# Antibody Fv design against the exodeoxyribonuclease 7 small subunit

Target, from an uncultured Spirochaetota bacterium: MKDFESRLERLEDLAEKIRQPELPLEEAVKVFEEGVRLAKTLKKELEKIQAKVEILTSDPDTNANASSLPFNPGEEN

Starting Fv, with heavy chain (HC) and light chain (LC) each numbered sequentially: VH: EVQLVESGGGLVKPGGSLKLSCAASGFTFSDSHMSWVRQTPEKRLEWVATIRNKFGSKYYPDSVKGRFTISRDNAKNSLYLQMSSLRSEDTAMYYCARIGYYDGVRIGMDYWGQGTSVTVSS VL: EIVLTQSPALMAASPGEKVTITCSVSLSSPLSFFFWYQQKSETSPKPWIYGTSKLMSGVPVRFSGSGSGTSYSLTISSMEAEDAATYYCQQDTGTTSTFGGGTKLEIK

This is the structural model for those sequences.
């Protein structure tokens, strides 16, 4: 969880950096590339959390069709 | 208008402790990253601590890490700096500063308080 | 640790003279944000320049900023008496920050 928070903070800083006036093109490419890699990592971590929430909130009866990666039980907070 | 008012400075012996406070008004305090910056008698500016708004992550330079703790109370619109194991080189004017944004662009420390003086002397 | 070295530490300029203050950064970082501050006697620092070159509201257009990587500068195209102050550069990575040692600018 702290790794998730620190990665999100870094992604926010990268997004702020790309908006900087007069950012040289070579630096902008590096910032964008890191941002894309970091966003993919965060997306995978969110998918793990979402799957865990779906398991915890699934109906415990014998229904095995909780194959519901598209199922979203609500916002985390 | 944005206001930042520091308090809690004073004279302290080496090895002592002191807690600084900063009262914030005129903006949504919980939406802002906040920092402490000190100015030495030689007029050098030294960053001391930052606390980020979303997760409250705290960052310090090596010179104060383990001795100083930044904290915030969003319900009271207040920022704090707990200082311990104080040394003579910690003598400075301590400023509370907001990390500002304009149109999504970070503009640096856009508001500073008046400062509170800390003197560490035997 | 990223160290900012300002040059000169102290200078004086006559009215109308062009002034350039430099800030060297020991290690460039893609995430570093770069700022300048003006401080007059007995007051707290004021934000002056952000984004390397953008002036804060109320800053006279005779000021400009430039630079990239490890070298940044603040320029006053024509010195005025009110420009006498100490100027500080700052870098911020989001997790760490450092200031330059300051340049005290006096009017002749």
């Amino acid at each position: 969880m702290k790794d998730f928070e620190s990665r999100l903070e870094r992604l926010e800083d990268l997004a702020e950096k790309i908006r900087q006036p007069e950012l040289p093109l070579e630096e902008a490419v590096k910032v964008f590339e890191e941002g894309v890699r970091l966003a993919k990592t965060l997306k995978k971590e969110l998918e793990k959390i979402q799957a865990k929430v779906e398991i915890l909130t699934s109906d415990p009866d014998t229904n095995a069709n909780a194959s519901s990666l598209p199922f979203n039980p609500g916002e985390e907070n | 208008e944005v206001q930042l008012v520091e308090s809690g400075g004073g004279l302290v012996k080496p090895g002592g402790s002191l807690k600084l406070s900063c009262a914030a008004s005129g903006f949504t305090f919980s939406d802002s990253h906040m920092s402490w910056v000190r100015q030495t008698p030689e007029k050098r500016l030294e960053w001391v601590a930052t606390i980020r708004n979303k997760f409250g992550s705290k960052y310090y330079p090596d010179s104060v890490k383990g001795r100083f703790t930044i904290s915030r109370d969003n319900a009271k619109n207040s920022l704090y700096l707990q200082m311990s194991s104080l040394r003579s080189e910690d003598t400075a004017m301590y400023y509370c500063a907001r990390i500002g944004y304009y149109d999504g662009v970070r503009i640096g420390m856009d508001y500073w308080g008046q400062g509170t003086s800390v003197t560490v002397s035997s | 640790e990223i160290v900012l070295t300002q040059s000169p530490a102290l200078m004086a300029a006559s009215p109308g003279e062009k002034v350039t203050i430099t800030c060297s950064v020991s290690l460039s970082s893609p995430l570093s944000f770069f700022f300048w501050y003006q401080q007059k006697s007995e007051t707290s620092p004021k934000p002056w320049i952000y984004g390397t070159s953008k002036l804060m509201s109320g800053v006279p257009v005779r000021f400009s900023g430039s630079g990239s990587g490890t070298s940044y500068s603040l320029t006053i195209s024509s010195m005025e008496a009110e420009d006498a102050a100490t100027y500080y550069c700052q870098q911020d990575t989001g997790t760490t920050s450092t200031f330059g040692g300051g340049t005290k600018l006096e009017i002749k």

All structures and outcomes here come from computation, not from experiment.

## 1. HC Arg52Lys

HC Arg52, in CDR-H2, packs against target Glu9 and forms salt bridges with Glu9 and Asp13. Predicted affinity for the lysine variant is compromised, and the starting design remains the baseline. No reliable pose emerges. Lysine keeps the charge but may span the two carboxylates less readily than arginine's broad guanidinium group.

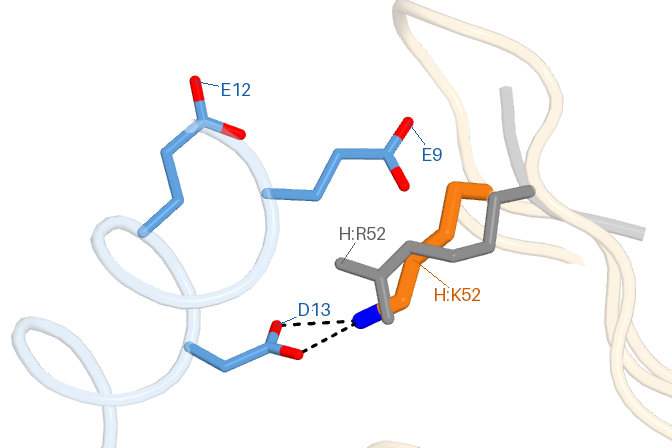
HC Arg52Lys near target Glu9, Glu12 and Asp13, with the old side chain gray, the new one orange and target residues blue. The close-ups each come from a single predicted structure, whose polar contacts are dashed; the description keeps to bonds found in a majority of the models.

## 2. HC Asp103Gly

HC Asp103, in CDR-H3, makes a backbone hydrogen bond with target Arg19. Glycine leaves predicted binding about where it is and is not kept. It has no consistent target contact, which suggests that the hydrogen bond contributes little.

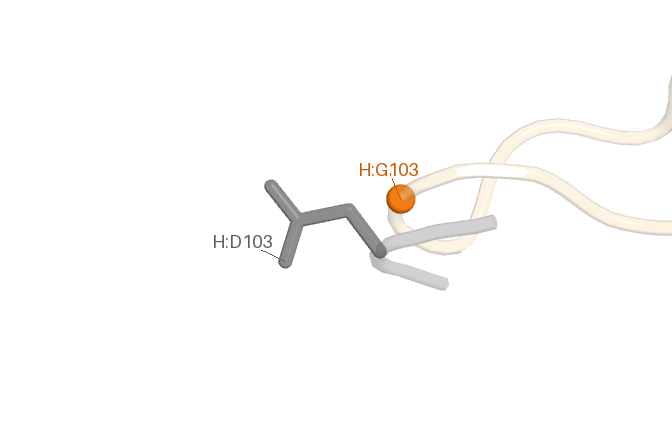
HC Asp103Gly, with no target residue close enough to draw.

## 3. HC Phe55Arg and LC Leu31Val

HC Phe55, in CDR-H2, lies against target Glu5, Leu8 and Glu9, while LC Leu31, in CDR-L1, rests on target Leu14. The double mutant looks like a step backward in the prediction and is dropped. Its placement is uncertain. Losing the aromatic ring or shortening the leucine could each cost nonpolar packing, but their effects cannot be separated.

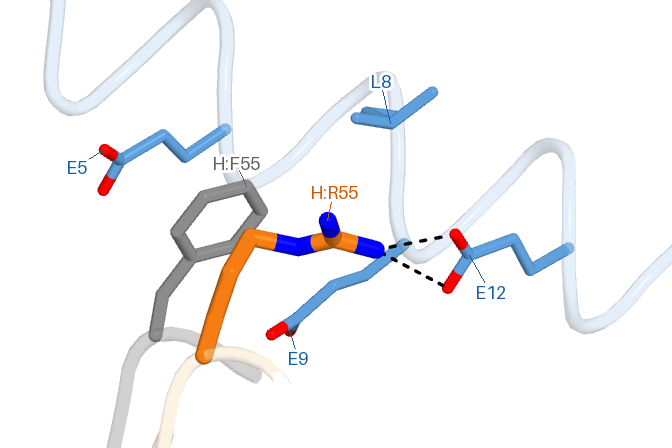
HC Phe55Arg near target Glu5, Leu8, Glu9 and Glu12.

## 4. LC Lys54Gln

LC Lys54, in CDR-L2, packs against target Pro21. Predicted affinity improves with glutamine, and this variant becomes the baseline. Gln54 sits on the same proline, so the contacts do not explain the gain. A positive charge appears unnecessary here, even with target Glu22 nearby.

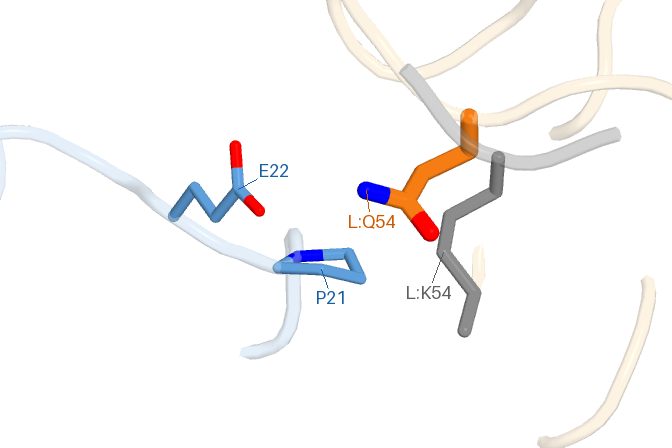
LC Lys54Gln beside target Pro21 and Glu22.

## 5. HC Arg52Gln and HC Phe55Met

These CDR-H2 mutations replace both the arginine bridging target Glu9 and Asp13 and the ring covering target Glu5, Leu8 and Glu9. The pair severely impairs predicted binding and is discarded. The Fv finds no dependable pose. Glutamine cannot form salt bridges and methionine lacks a flat face, so either could contribute.

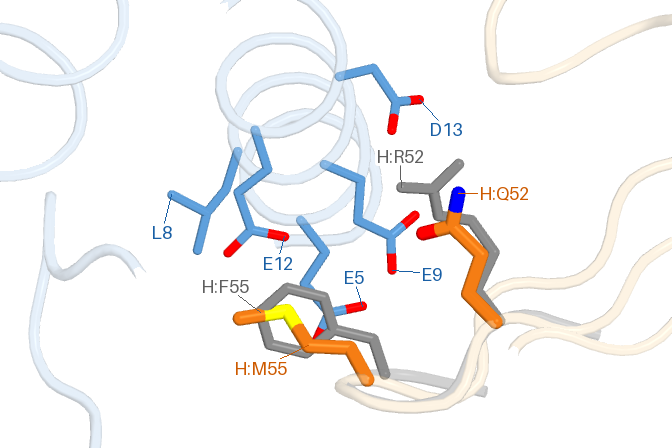
HC Arg52Gln and Phe55Met near target Glu5, Leu8, Glu9, Glu12 and Asp13.

## 6. HC Arg52Leu and HC Gly104Ala

HC Arg52 pairs with target Glu9 and Asp13, whereas HC Gly104, in CDR-H3, only grazes target Glu16 and Arg19. This mutant looks like a large step backward in the model, and the baseline stands. The complex cannot be placed with confidence. Lost salt bridges are a plausible cause, although alanine may also constrain the loop.

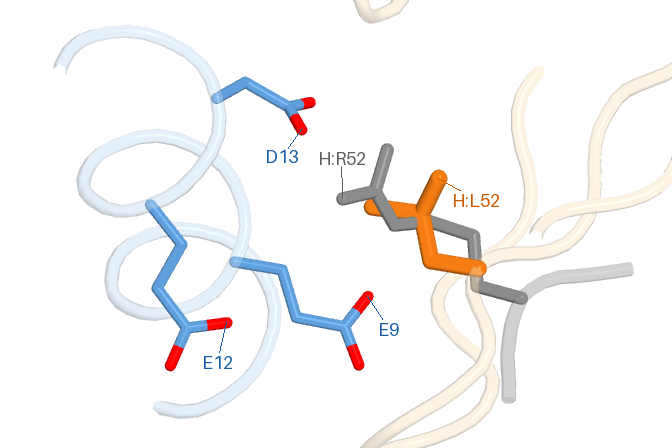
HC Arg52Leu near target Glu9, Glu12 and Asp13.

## 7. HC Asp103Gly and LC Pro30Thr

In the current baseline, HC Asp103 just brushes target Arg19, and LC Pro30, in CDR-L1, packs against target Lys30. Predicted affinity for the pair is improved, and both mutations are carried forward.

Gly103 and Thr30 keep those contacts, while neighboring LC Leu31 gains packing on target Asp13 and Lys17. Removing the proline may let CDR-L1 settle closer. The neutral result for Asp103Gly in variant 2 fits that reading, but Thr30 is never tried alone.

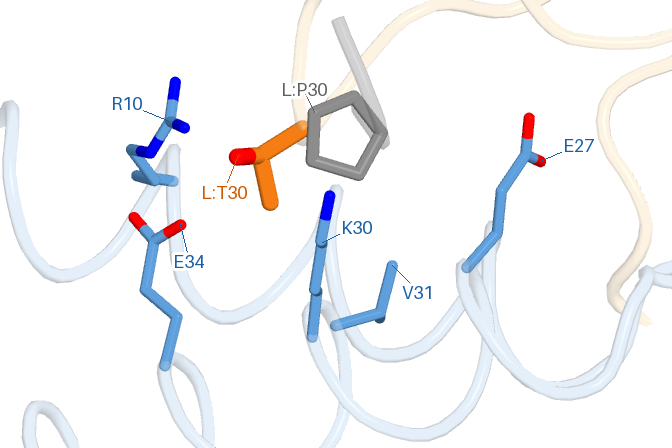
LC Pro30Thr near target Arg10, Glu27, Lys30, Val31 and Glu34.

## 8. HC Arg52Leu

Leucine now replaces HC Arg52, the partner of target Glu9 and Asp13, with no accompanying mutation. It sharply weakens predicted binding and is not kept. No trustworthy pose results, probably because a nonpolar group offers nothing to the two carboxylates. Leu52 could therefore account for the loss in variant 6, leaving the effect of Ala104 unknown.

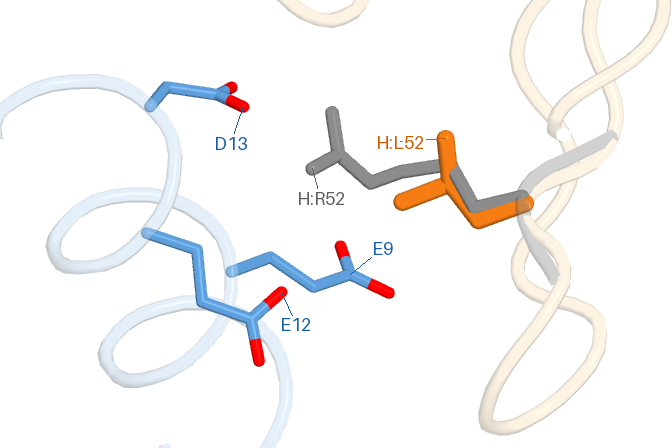
HC Arg52Leu laid onto the earlier design's pose, near target Glu9, Glu12 and Asp13.

## 9. HC Phe55Asp and LC Leu31Tyr

HC Phe55 covers target Glu5, Leu8 and Glu9, and LC Leu31 now nestles among target Arg10, Asp13, Leu14 and Lys17. The prediction makes this mutant a major setback, so it is dropped. Its pose is unresolved. Aspartate may be repelled by the glutamates and tyrosine may be too bulky, but neither is isolated.

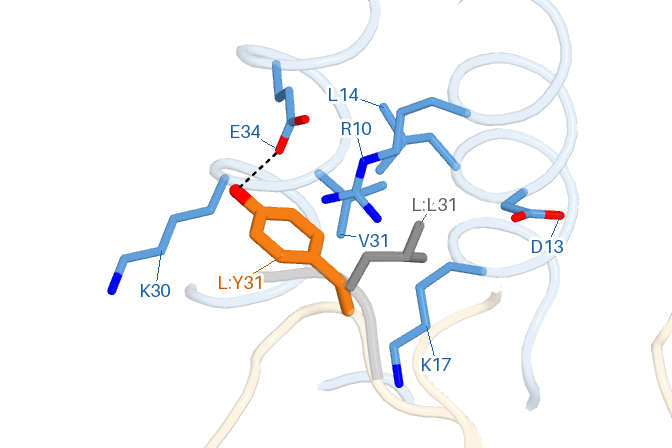
LC Leu31Tyr among target Arg10, Asp13, Leu14, Lys17, Lys30, Val31 and Glu34.

## 10. HC Gly104Asn

HC Gly104 makes only glancing contact with target Glu16 and Arg19. With asparagine, predicted affinity falls, and glycine stays.

Asn104 packs against target Arg19, and target Gln20 gains a backbone hydrogen bond with HC Arg106 and packing from LC Phe33. However, HC Val105 loses target Arg19, LC Leu31 loses target Lys17, and LC Phe33 loses target Asp13. The added side chain seems to displace more useful packing than it supplies.

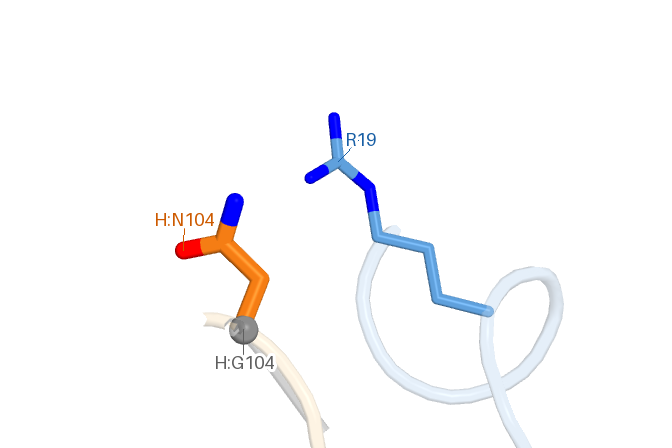
HC Gly104Asn beside target Arg19.

## 11. HC Tyr101Arg and LC Thr93Ile

HC Tyr101, in CDR-H3, packs against and hydrogen-bonds to target Glu16. LC Thr93, in CDR-L3, scarcely reaches target Asp13. Together the mutations improve predicted binding, and both enter the baseline.

Arg101 retains the packing and forms a salt bridge with Glu16, while Ile93 has no persistent target contact. The charge pair is an appealing explanation, though neither mutation is tried alone.

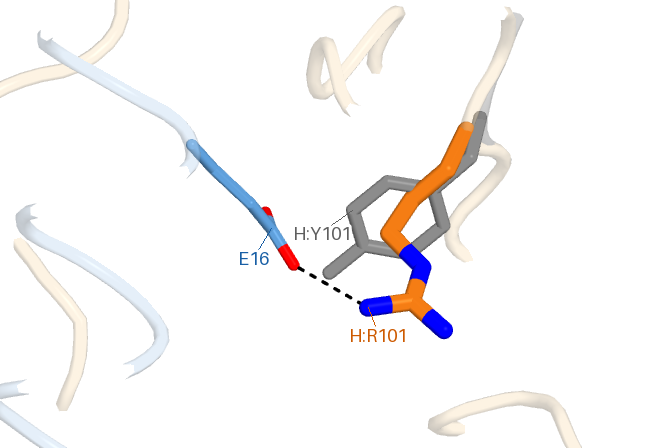
HC Tyr101Arg beside target Glu16.

## 12. HC Arg52Lys

Lysine returns on the updated baseline, where HC Arg52 still bridges target Glu9 and Asp13. This time the mutant looks like a wash in the model, and arginine is retained.

Lys52 packs on Glu9 but forms a salt bridge only with Asp13. HC Lys54 gains packing on target Glu12, and LC Phe33 loses it on target Asp13. The mutations adopted since variant 1 may make the interface more forgiving of lysine.

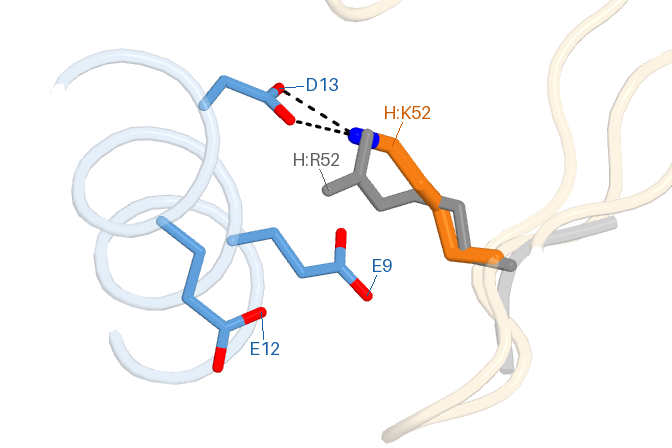
HC Arg52Lys near target Glu9, Glu12 and Asp13.

## 13. HC Arg101His and HC Gly103Thr

HC Arg101 packs and forms a salt bridge with target Glu16, and HC Gly103 lightly touches target Arg19. Predicted affinity is essentially unaltered, and neither mutation is kept.

His101 packs and hydrogen-bonds with Glu16, and Thr103 makes a backbone hydrogen bond with Arg19. Either the salt bridge is dispensable or the two changes offset each other, which cautions against crediting variant 11 to charge alone.

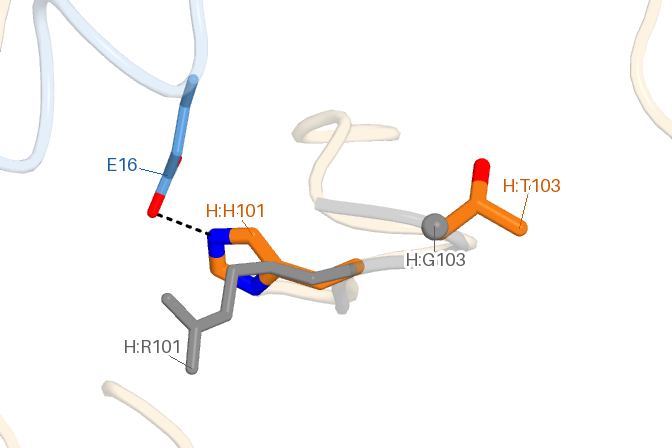
HC Arg101His and Gly103Thr, shown with target Glu16.

## 14. HC Tyr59Phe and LC Phe33His

HC Tyr59, in CDR-H2, hydrogen-bonds to target Glu9. LC Phe33, in CDR-L1, lies across target Asp13, Glu16 and Lys17. The pair impairs predicted binding and is set aside.

Without the hydroxyl, Phe59 hardly meets Glu9, and the smaller, more polar His33 packs only on Lys17. HC Arg106 gains packing on target Glu16, apparently too little to compensate. Either mutation could be responsible.

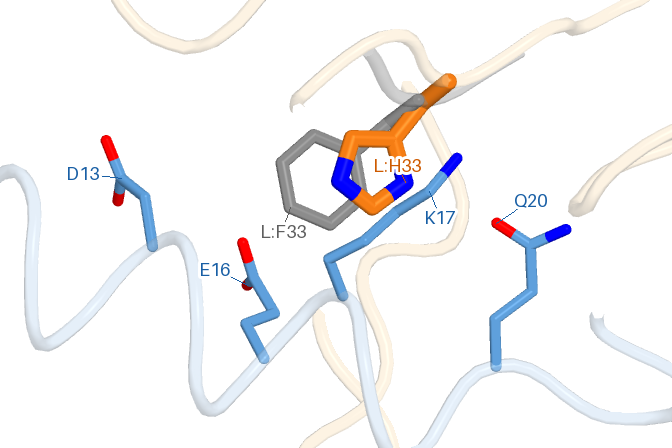
LC Phe33His near target Asp13, Glu16, Lys17 and Gln20.

## 15. HC Val105Ile

HC Val105, in CDR-H3, rests against target Arg19 and Pro21. The isoleucine mutant looks about even with the baseline in the prediction, so valine stays. Ile105 touches the same residues, suggesting that the extra carbon fits but adds little.

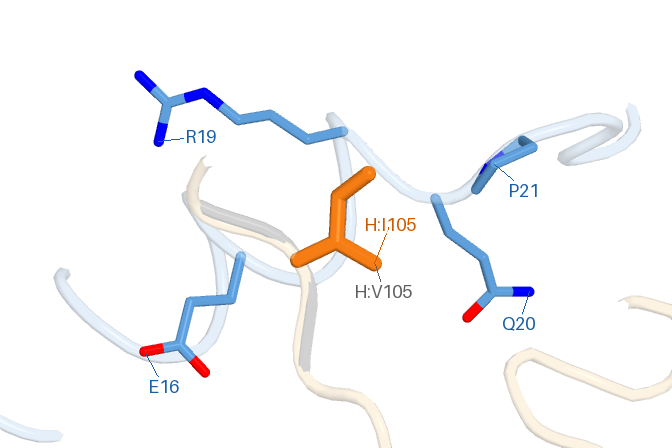
HC Val105Ile near target Glu16, Arg19, Gln20 and Pro21.

## 16. HC Arg52Phe

An aromatic ring replaces HC Arg52 and its salt bridges to target Glu9 and Asp13. Predicted affinity is heavily compromised, and the baseline is unchanged.

The pose shifts, putting Phe52 against target Glu5, Ser6 and Glu9. HC His33 now packs and hydrogen-bonds with target Glu9, and HC Lys54 makes a backbone hydrogen bond with target Glu5. Meanwhile HC Phe55 leaves target Leu8 and Glu9, and HC Ser57 loses its hydrogen bond to Glu9. The positive charge at HC 52 probably helps hold CDR-H2 in register.

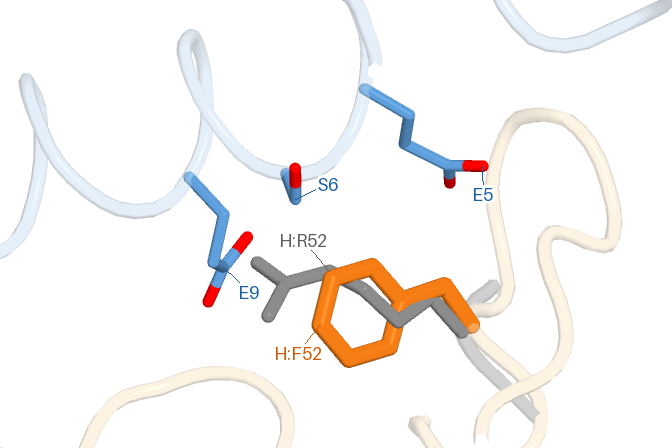
HC Arg52Phe near target Glu5, Ser6 and Glu9, with the old binder laid onto the new pose.

## The final design and what the target wants

Variant 11 is the best overall, carrying HC Tyr101Arg and Asp103Gly with LC Pro30Thr, Lys54Gln and Thr93Ile. It is predicted to bind far better than the starting Fv, with moderate confidence in the modelled interface.

Final sequence: VH: EVQLVESGGGLVKPGGSLKLSCAASGFTFSDSHMSWVRQTPEKRLEWVATIRNKFGSKYYPDSVKGRFTISRDNAKNSLYLQMSSLRSEDTAMYYCARIGRYGGVRIGMDYWGQGTSVTVSS VL: EIVLTQSPALMAASPGEKVTITCSVSLSSTLSFFFWYQQKSETSPKPWIYGTSQLMSGVPVRFSGSGSGTSYSLTISSMEAEDAATYYCQQDIGTTSTFGGGTKLEIK

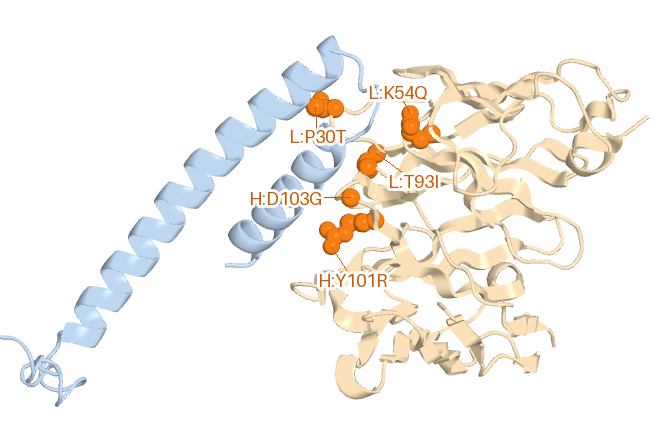
The final complex, with the target pale blue, the binder pale orange and side chains that differ from the start as orange spheres.

The predictions favor positive side chains facing the target's acidic helix surface of Glu9, Glu12, Asp13 and Glu16. The clearest preference is arginine at HC 52, with lysine tolerated only on the later baseline. HC Lys54 and Arg106 supply further salt bridges and HC Ser57 and Tyr59 hydrogen-bond to target Glu9, though none is varied alone. HC 101 appears to suit a residue that both packs on and bonds to target Glu16, such as arginine or histidine.

Around these charges, the models favor keeping the nonpolar packing of HC Phe55, LC Leu31 and LC Phe33, although all the evidence comes from double mutants. Near target Pro21, they favor glutamine over lysine at LC 54 and accept valine or isoleucine at HC 105. LC Thr30 and Ile93 are supported only alongside their partner mutations, and HC 103 seems permissive.

The predictions argue against asparagine in place of HC Gly104 and, above all, against an uncharged residue at HC 52.